# A nanobody against the ribosomal silencing factor RsfS

The surface of bacterial RsfS that this nanobody covers is made of strands, short helical segments and the loops beside them. It mixes aromatic and aliphatic side chains with acidic groups and exposed backbone.

The target sequence: MSPKRSPKWSAQEKALLMARAALQKKPRDPVLLEVGESCSFADFFLILSGTSTRQTQALAGHLEETLRKQGIRPRGIEGMETGHWILMDYDEVIVHIFYESVREFYDLEGLWIEARHLPLFSDDSLPEVS

The starting nanobody: QVQLVESGGGLVQAGGSLRLSCAASGNLFRGFIMGWYRQTPGSQRELVATIRFIGPYGAGNTNYVDSVKGRFTISGDNAKNTVYLQMSSLKPEDTAVYYCNLEEYASDSLDRDSYWGQGTQVTVSS

Predicted complex (target, then binder):
């Protein structure tokens, strides 16, 4: 029996779309975690690093703009003003953008060591029109 | 400002158990690391165990010095900003003043701030 009135994207489809948008700016150490079985707040975490606070802020801005054009709007964004740890709440998907040393300090991923990592494709840039 | 209030120290015989607790209060940011250090007279403070408090996601990602692995357990109550150290199979060499510590990144820089409790004595008699 097919679902009636399915959402535009499943949580996983939304997470992968968001990851593709983020990867256009070549973040450091991108990780997509499936956390839904052990987290009541979200189904997926998209975790990214930047090498400077300006880069983390630029990553967040790019992601927000790109996703807005796709009709995807966040519930909230925290930490943009400093760029140390930017949290972008997209309901089923939470984006965490860290300055590299801050990511190491908190080790957010360590809370979900057994969570499934979704593969991020190496050719994840959108096709260029030639 | 962050304040740390420790409790739970005391005198115990070798092989016994104690539970230390430390509650953090004040202006805390999204994430911080809490832990326990210990010190004997004439020595430097030694790390015992740490745990990360990671915003709404809870407390975890523990670390221990080798001499306490398997005997001590650090845990956290994220809702209360409280860290616990369950000490079991205590040995005379565990005798020390135990200090609660909290570290976090400053809100306006990449500096790290470190806060300390006043310490609680643990004495293990043989």
């Amino acid at each position: 029996m097919s679902p009636k009135r399915s959402p535009k994207w499943s949580a996983q489809e939304k997470a992968l779309l968001m990851a593709r948008a983020a990867l256009q700016k070549k973040p450091r150490d991108p990780v997509l975690l499936e956390v839904g079985e052990s987290c009541s707040f979200a189904d997926f975490f998209l975790i990214l690093s930047g090498t400077s606070t300006r880069q983390t802020q630029a990553l967040a801005g790019h992601l927000e703009e790109t996703l807005r054009k796709q009709g995807i709007r966040p519930r909230g964004i925290e930490g943009m003003e400093t760029g140390h740890w930017i949290l972008m709440d997209y309901d089923e998907v939470i984006v965490h953008i860290f300055y590299e040393s801050v990511r190491e300090f908190y080790d957010l991923e360590g809370l979900w060591i057994e969570a499934r990592h979704l593969p991020l494709f190496s050719d994840d840039s959108l096709p260029e029109v030639s | 400002q962050v304040q740390l209030v420790e409790s739970g120290g005391g005198l115990v015989q070798a092989g016994g158990s104690l539970r230390l607790s430390c509650a953090a209060s004040g202006n805390l940011f999204r994430g911080f690391i809490m832990g326990w250090y210990r010190q004997t007279p004439g020595s430097q403070r030694e790390l015992v165990a740490t745990i990360r408090f990671i915003g709404p996601y809870g407390a975890g990602n523990t670390n221990y010095v080798d001499s306490v692995k398997g005997r001590f357990t650090i845990s956290g109550d994220n809702a209360k900003n409280t860290v616990y150290l369950q000490m079991s199979s205590l040995k005379p060499e565990d005798t020390a003043v135990y200090y609660c510590n909290l570290e976090e990144y400053a809100s306006d820089s990449l500096d790290r701030d470190s806060y300390w409790g006043q310490g609680t004595q643990v004495t293990v008699s043989s």

All structures and binding outcomes here are computed, and none is measured. Residues are numbered sequentially along each chain, without an antibody numbering scheme. Each mutant is built on, and compared with, the best design so far, called the template. Replacements are always in the nanobody, whose binding loops are CDR1, CDR2 and CDR3.

## Ile54Phe

Ile54, in CDR2, rests against the target's Trp85, Leu108 and Leu111. Placed in the starting design, Ile54Phe shifts predicted binding favorably, and the mutant becomes the template.

The phenylalanine keeps both leucines and reaches the target's Tyr106 and Asp107, though Trp85 drops out of contact in this model. A broad, flat ring probably fills this largely hydrophobic patch better than a branched chain does.

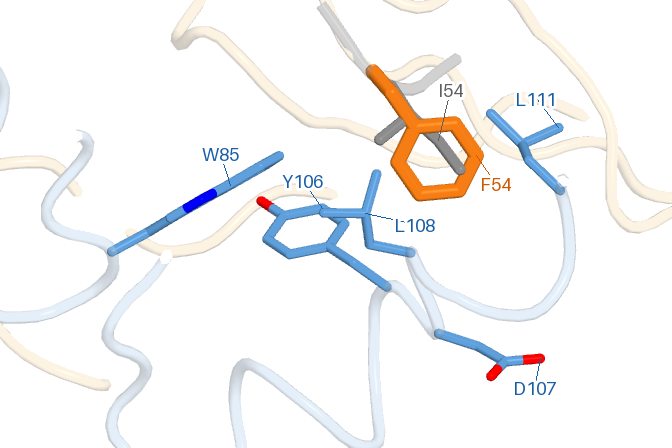
Ile54Phe, with the old side chain in gray, the new one in orange, and the target's Trp85, Tyr106, Asp107, Leu108 and Leu111 in blue. In every panel, a dashed line is a polar contact in that particular model; only those that persist from model to model count as bonds in the text.

## Arg52Lys/Glu104Arg

Arg52, in CDR2, hydrogen-bonds to the backbone of the target's Phe105 and Tyr106 and leans on Tyr106. The nanobody's Glu104, in CDR3, only grazes the same residues. Checked computationally, Arg52Lys/Glu104Arg looks like an upgrade, and both replacements enter the template.

Each new side chain reproduces its predecessor's contacts. Elsewhere, the nanobody's Pro56 meets the target's Phe41, while its Phe29 leaves Trp85. The added net positive charge may suit this acidic target, but neither replacement can be credited separately.

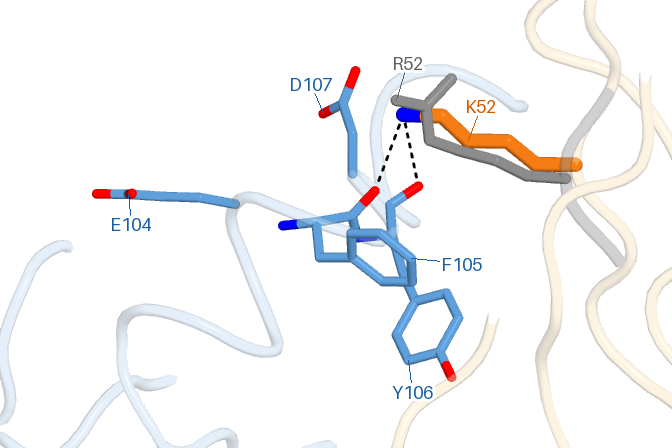
Arg52Lys beside the target's Glu104, Phe105, Tyr106 and Asp107.

## Phe32Tyr/Leu110Arg

Phe32, in CDR1, brushes the target's Tyr106, and Leu110, in CDR3, lies against its His84 and Tyr99. Should Phe32Tyr/Leu110Arg be adopted, the target is predicted to be held more weakly, so the template stays.

Tyr32 remains marginal. Arg110 gives up Tyr99 and scarcely reaches His84, and the nanobody's Tyr105 loses its packing with the target's Tyr106. Poorer CDR3 packing is a plausible cause, although the two replacements are not separated.

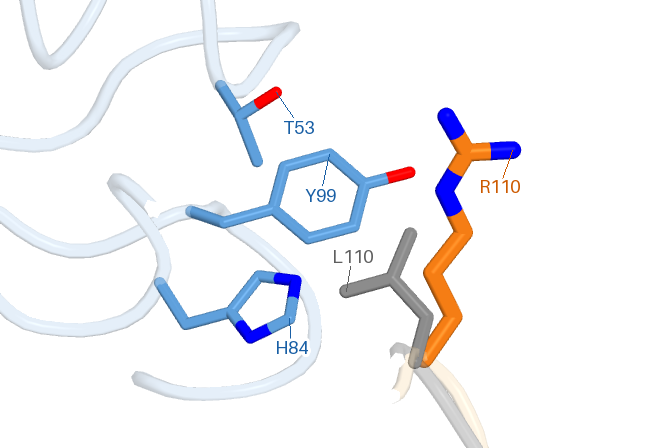
Leu110Arg with the target's Thr53, His84 and Tyr99.

## Arg30Glu

Arg30, in CDR1, forms a salt bridge with the target's Glu78, hydrogen-bonds to the backbone of Trp85, and lies along Trp85 and Leu87. Arg30Glu is flagged for a possible large loss of predicted affinity and is set aside.

The glutamate makes no lasting contact. It cannot donate the hydrogen bond, and its negative charge is likely repelled by Glu78.

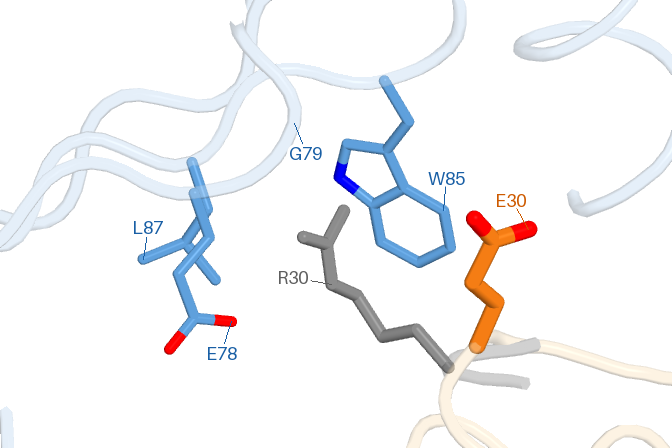
Arg30Glu with the target's Glu78, Gly79, Trp85 and Leu87.

## Arg30Tyr

Here an aromatic ring replaces the arginine that links the target's Glu78, Trp85 and Leu87. In the template, Arg30Tyr shifts modelled binding very unfavorably and is not kept.

Tyr30 touches only Trp85, and the nanobody's Pro56 slips off the target's Phe41. Since tyrosine is neutral, repulsion is evidently not needed for a large penalty here. Losing the arginine's own interactions appears sufficient.

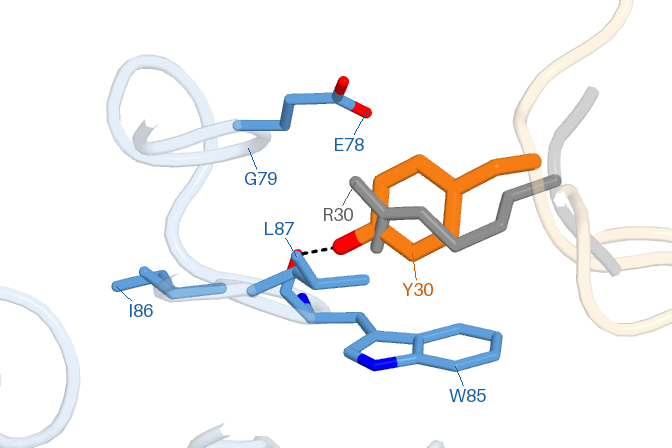
Arg30Tyr with the target's Glu78, Trp85, Ile86 and Leu87.

## Tyr57Asp

Tyr57, in CDR2, nestles among the target's Phe41, Phe45, Leu87, Ile94 and His96. In the calculation, Tyr57Asp looks like a severe downgrade, and the tyrosine stays.

The aspartate merely skims the target's Ser40 and Phe41, and the nanobody's framework residue Asn61 loses a hydrogen bond to the backbone of the target's Asp107. A short, charged group probably leaves this hydrophobic pocket unfilled and is costly to strip of water.

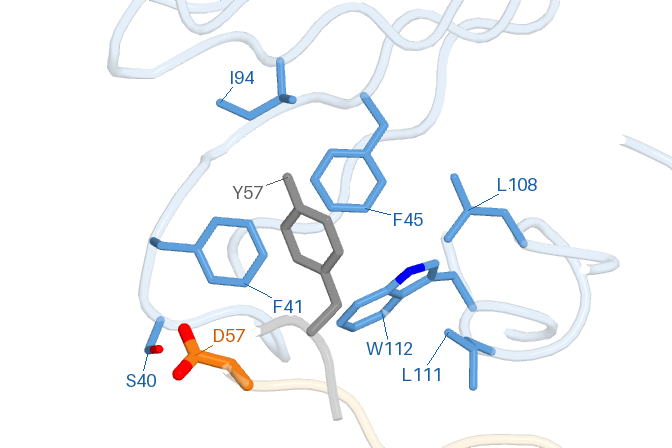
Tyr57Asp among the target's Ser40, Phe41, Phe45, Ile94 and Trp112.

## Leu110Thr

Leu110 spans the target's His84 and Tyr99. With Leu110Thr adopted, the expected hold on the target is weaker, and the template is unchanged.

Threonine keeps Tyr99 but not His84, and the nanobody's Tyr105 again loses its packing with the target's Tyr106. The smaller side chain seems unable to cover both rings.

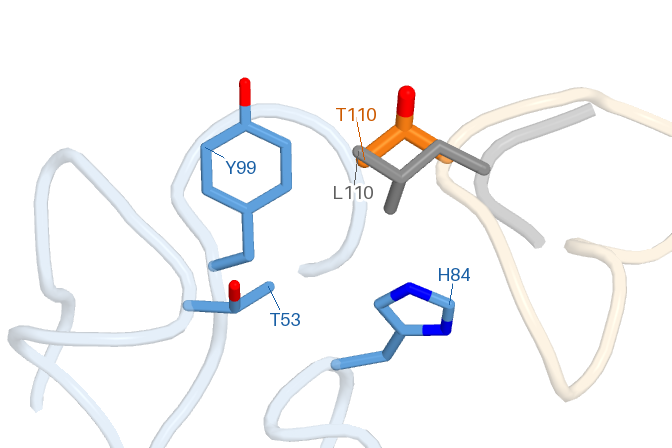
Leu110Thr with the target's Thr53, His84 and Tyr99.

## Arg30His/Leu110Tyr

Rings now replace both Arg30, the partner of the target's Glu78, Trp85 and Leu87, and Leu110, the neighbor of its His84 and Tyr99. Arg30His/Leu110Tyr is flagged for a likely steep drop in computed affinity and is discarded.

His30 preserves the packing and the backbone hydrogen bond, but not the salt bridge. Tyr110 keeps Tyr99 and trades His84 for a hydrogen bond and packing with the target's Thr53, while the nanobody's Tyr105 loses packing with the target's Tyr106. Every replacement tried at position 30 removes the salt bridge, making that a reasonable suspect, though Tyr110 may contribute.

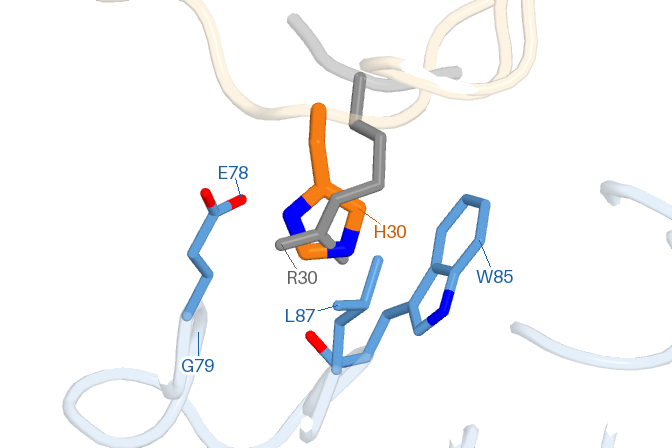
Arg30His with the target's Glu78, Gly79, Trp85 and Leu87.

## Gly31Ser

Gly31, in CDR1, hydrogen-bonds through its backbone to the target's Tyr106. Introduced into the template, Gly31Ser moves predicted binding sharply in the unfavorable direction and is dropped.

Serine retains the bond and adds contact with the target's Trp85 and Tyr106, so the contacts do not explain the loss. There may be too little room for a side chain, or the loop may need a backbone shape that glycine adopts more easily.

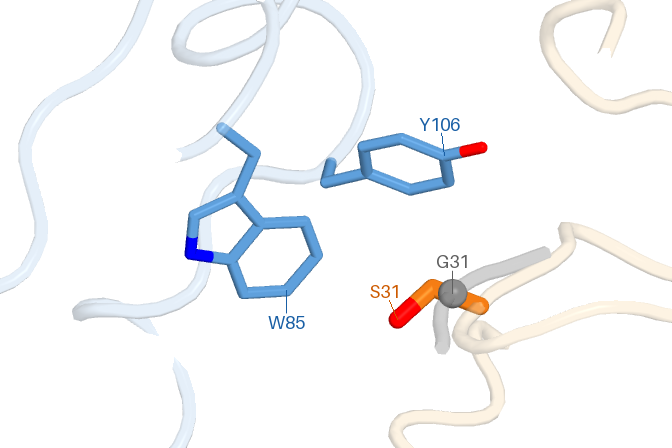
Gly31Ser with the target's Trp85 and Tyr106.

## Ala106Thr

The nanobody's Ala106, in CDR3, makes only glancing contact with the target's His84. When modelled, Ala106Thr looks like a downgrade, and alanine is retained.

The mutant gains a hydrogen bond from its backbone to His84, which leaves the decline unexplained. A branched side chain might alter the loop's preferred shape.

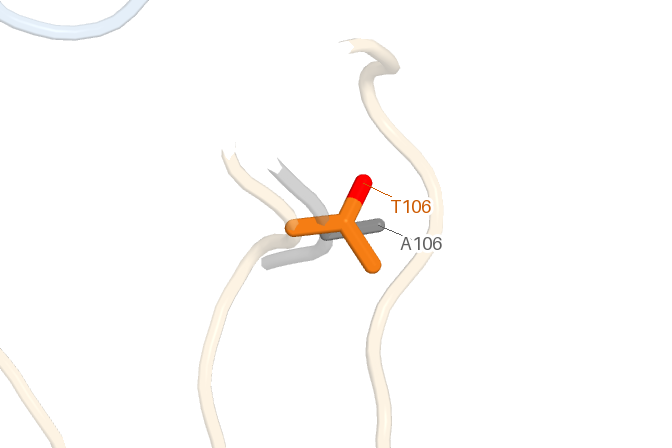
Ala106Thr, with no target residue close enough to be drawn.

## Lys52Met/Glu103Lys

Lys52 hydrogen-bonds to the backbone of the target's Phe105 and Tyr106, while the nanobody's Glu103, in CDR3, lightly touches Phe105. Should Lys52Met/Glu103Lys be adopted, the target is expected to be held far more weakly, and the template stands.

The mutant cannot be placed on the target with confidence, so its contacts are unknown. Methionine lacks lysine's charge and hydrogen-bond donor, but the charge reversal at position 103 could matter as well.

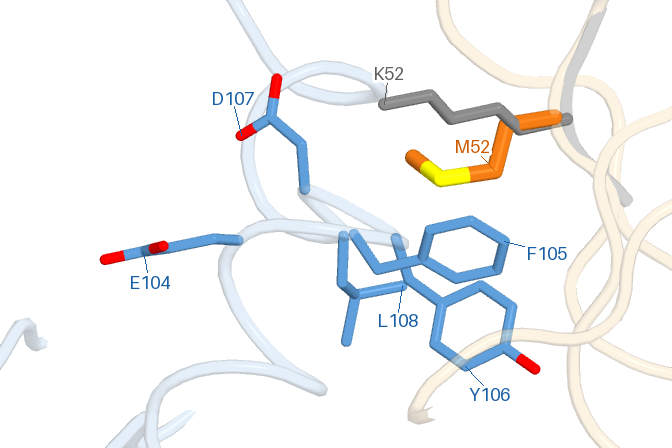
Lys52Met, laid onto the template's pose, near the target's Glu104, Phe105, Tyr106 and Asp107.

## Lys52Gln

This time only Lys52 changes, with an amide replacing the amine that binds the target's backbone at Phe105 and Tyr106. Lys52Gln is flagged for a possible loss of predicted affinity, and lysine stays.

Glutamine makes the same hydrogen bonds and the same contact with Tyr106. The difference may lie in charge, since a cation should bind backbone carbonyls more strongly and complement the target's nearby Asp107.

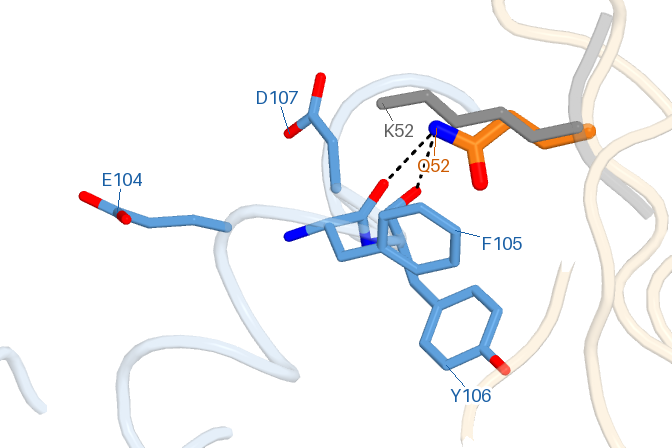
Lys52Gln beside the target's Glu104, Phe105, Tyr106 and Asp107.

## Tyr105Glu

The nanobody's Tyr105, in CDR3, covers the target's Ser101, Val102, Phe105 and Tyr106. It hydrogen-bonds to Ser101 and, through its backbone, to Tyr106. Placed in the template, Tyr105Glu shifts computed binding unfavorably and goes no further.

The glutamate abandons this helical patch to touch and hydrogen-bond with the target's His84. That polar contact apparently cannot repay the lost aromatic packing.

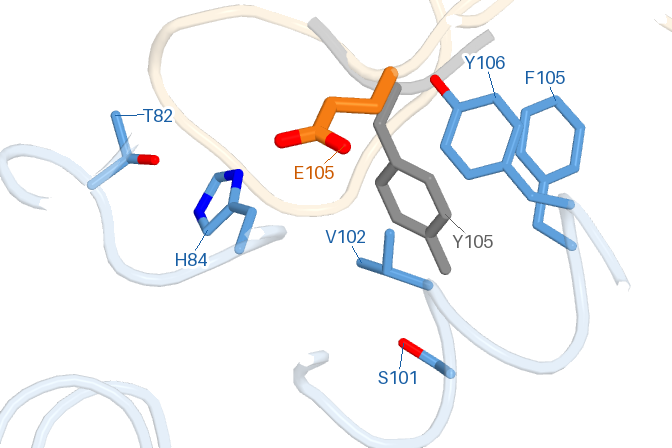
Tyr105Glu with the target's His84, Ser101, Val102, Phe105 and Tyr106.

## Leu110Asn

Asparagine is close in shape to Leu110, which sits against the target's His84 and Tyr99, but it is polar. Checked in the model, Leu110Asn looks like a step down, and leucine remains.

Asn110 hydrogen-bonds to His84 but loses the packing with both rings. No substitute tried here keeps that packing intact, which suggests that nonpolar coverage of the pair is what matters.

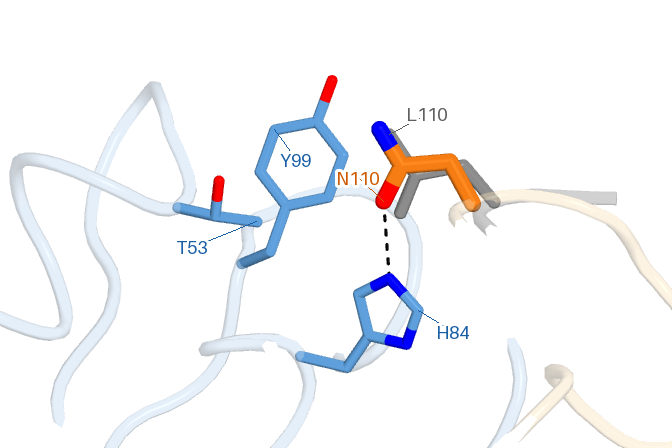
Leu110Asn with the target's Thr53, His84 and Tyr99.

## Gly55Leu

Gly55, in CDR2, has no persistent contact with the target. With Gly55Leu adopted, the target is predicted to be held more tightly, and this mutant becomes the template.

The leucine makes no stable contact either, so the interface offers no direct explanation. Replacing a flexible glycine may steady the loop that presents the nanobody's Phe54 and Tyr57.

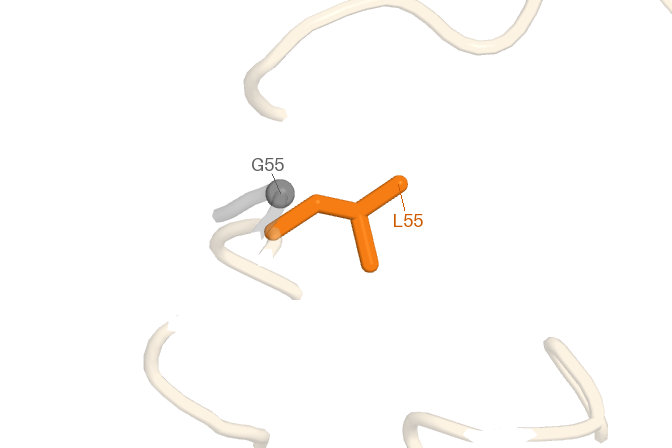
Gly55Leu, with no target residue near enough to be drawn.

## Ile33Met/Phe54Trp

Ile33, in CDR1, leans on the target's Phe105. In the current template, Phe54 contacts the target's Trp85, Tyr106, Leu108 and Leu111. Ile33Met/Phe54Trp is flagged for a potentially large fall in modelled affinity and is not carried forward.

Met33 still meets Phe105. Trp54 additionally reaches the target's Phe98 and Asp107 and hydrogen-bonds to the backbone of Tyr106, while the nanobody's Lys52 loses its own bond there. The larger ring may crowd the lysine, although a cost from Met33 cannot be excluded.

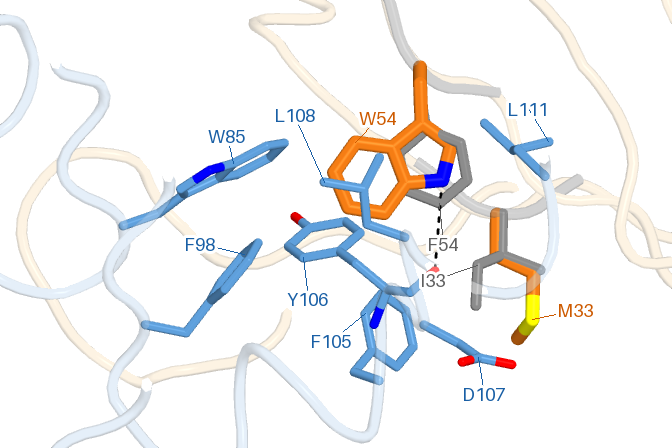
Phe54Trp and Ile33Met with the target's Trp85, Phe98, Phe105, Tyr106, Leu108 and Leu111.

## Gly58Leu/Tyr105Phe

Gly58, in CDR2, just reaches the target's Leu111. The nanobody's Tyr105 lies over the target's Val102, Phe105 and Tyr106, with hydrogen bonds to the Ser101 backbone and to Tyr106. In the template, Gly58Leu/Tyr105Phe shifts predicted binding very unfavorably and is left behind.

The new phenylalanine loses only the bond to Ser101, and Leu58 meets the target's Trp112. Across CDR2, however, Lys52 loses its bond to the target's Phe105 backbone, Pro56 leaves Phe41, and Tyr57 leaves His96. The pattern suggests a displaced loop, but the missing hydroxyl may also count.

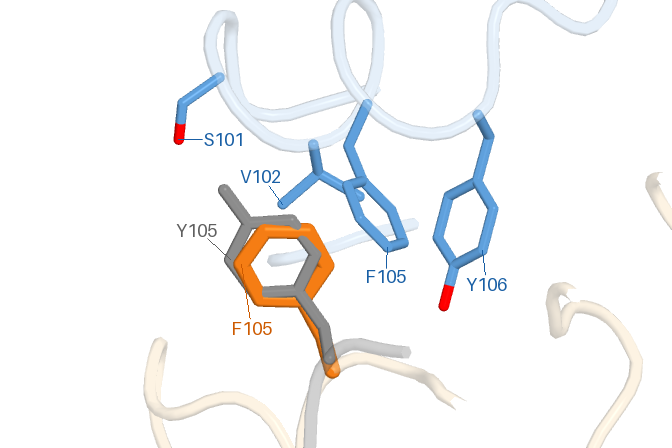
Tyr105Phe with the target's Ser101, Val102, Phe105 and Tyr106.

## Ile33Asn/Phe54Thr

Polar side chains replace Ile33, next to the target's Phe105, and Phe54, amid its Trp85, Tyr106, Leu108 and Leu111. On computation, Ile33Asn/Phe54Thr looks like a major downgrade, and the template is retained.

Asn33 stays against Phe105 and hydrogen-bonds to its backbone, but Thr54 keeps only Trp85 and Leu108. The nanobody's Lys52 exchanges its bond and packing with Tyr106 for contact with Asp107, its Tyr57 gains Leu108, and its Tyr105 gains a hydrogen bond to Ser101. These additions probably cannot offset the reduced hydrophobic cover, though each replacement's share is unknown.

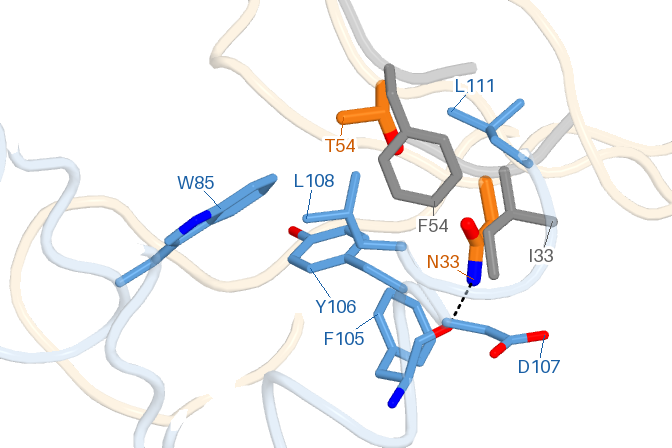
Phe54Thr and Ile33Asn with the target's Trp85, Phe105, Tyr106, Leu108 and Leu111.

## What RsfS asks of a binder

The best design carries Arg52Lys/Ile54Phe/Gly55Leu/Glu104Arg. It is predicted to bind far better than the starting nanobody, and its interface is modelled with confidence.

The final nanobody: QVQLVESGGGLVQAGGSLRLSCAASGNLFRGFIMGWYRQTPGSQRELVATIKFFLPYGAGNTNYVDSVKGRFTISGDNAKNTVYLQMSSLKPEDTAVYYCNLERYASDSLDRDSYWGQGTQVTVSS

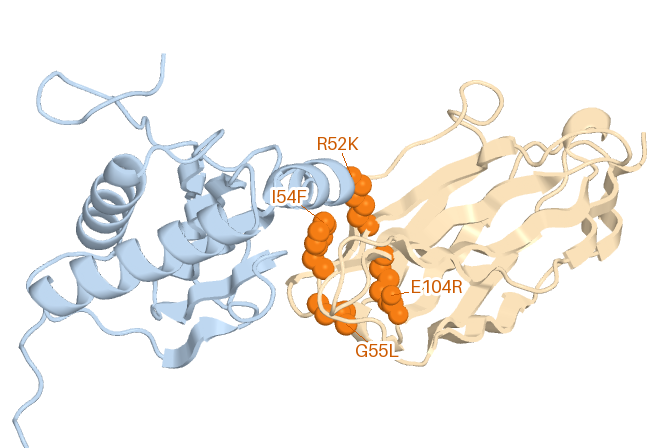
The final complex, with the target in pale blue, the nanobody in pale orange, and side chains that differ from the start as orange spheres.

The predictions favor positive charge at two nanobody positions: Arg30, paired with the target's Glu78, and Lys52, directed at the backbone of its Phe105 and Tyr106. They also favor well-fitted hydrophobic cover. The nanobody's Phe54 sits by the target's Leu108 and Leu111, its Tyr57 by Phe41 and Phe45, its Tyr105 over Val102, Phe105 and Tyr106, and its Leu110 across His84 and Tyr99. Around these anchors, the preferred design keeps Gly31, Ile33, Gly58 and Ala106, and takes Leu55 and Arg104, although positions 33, 58 and 104 are only ever changed alongside others.

The predictions disfavor removing either anchoring charge, substituting acids for the interface tyrosines, putting a polar residue at position 110, or adding even a small side chain at position 31. Extra contacts alone are a poor guide on this surface, where new hydrogen bonds repeatedly accompany weaker predicted binding.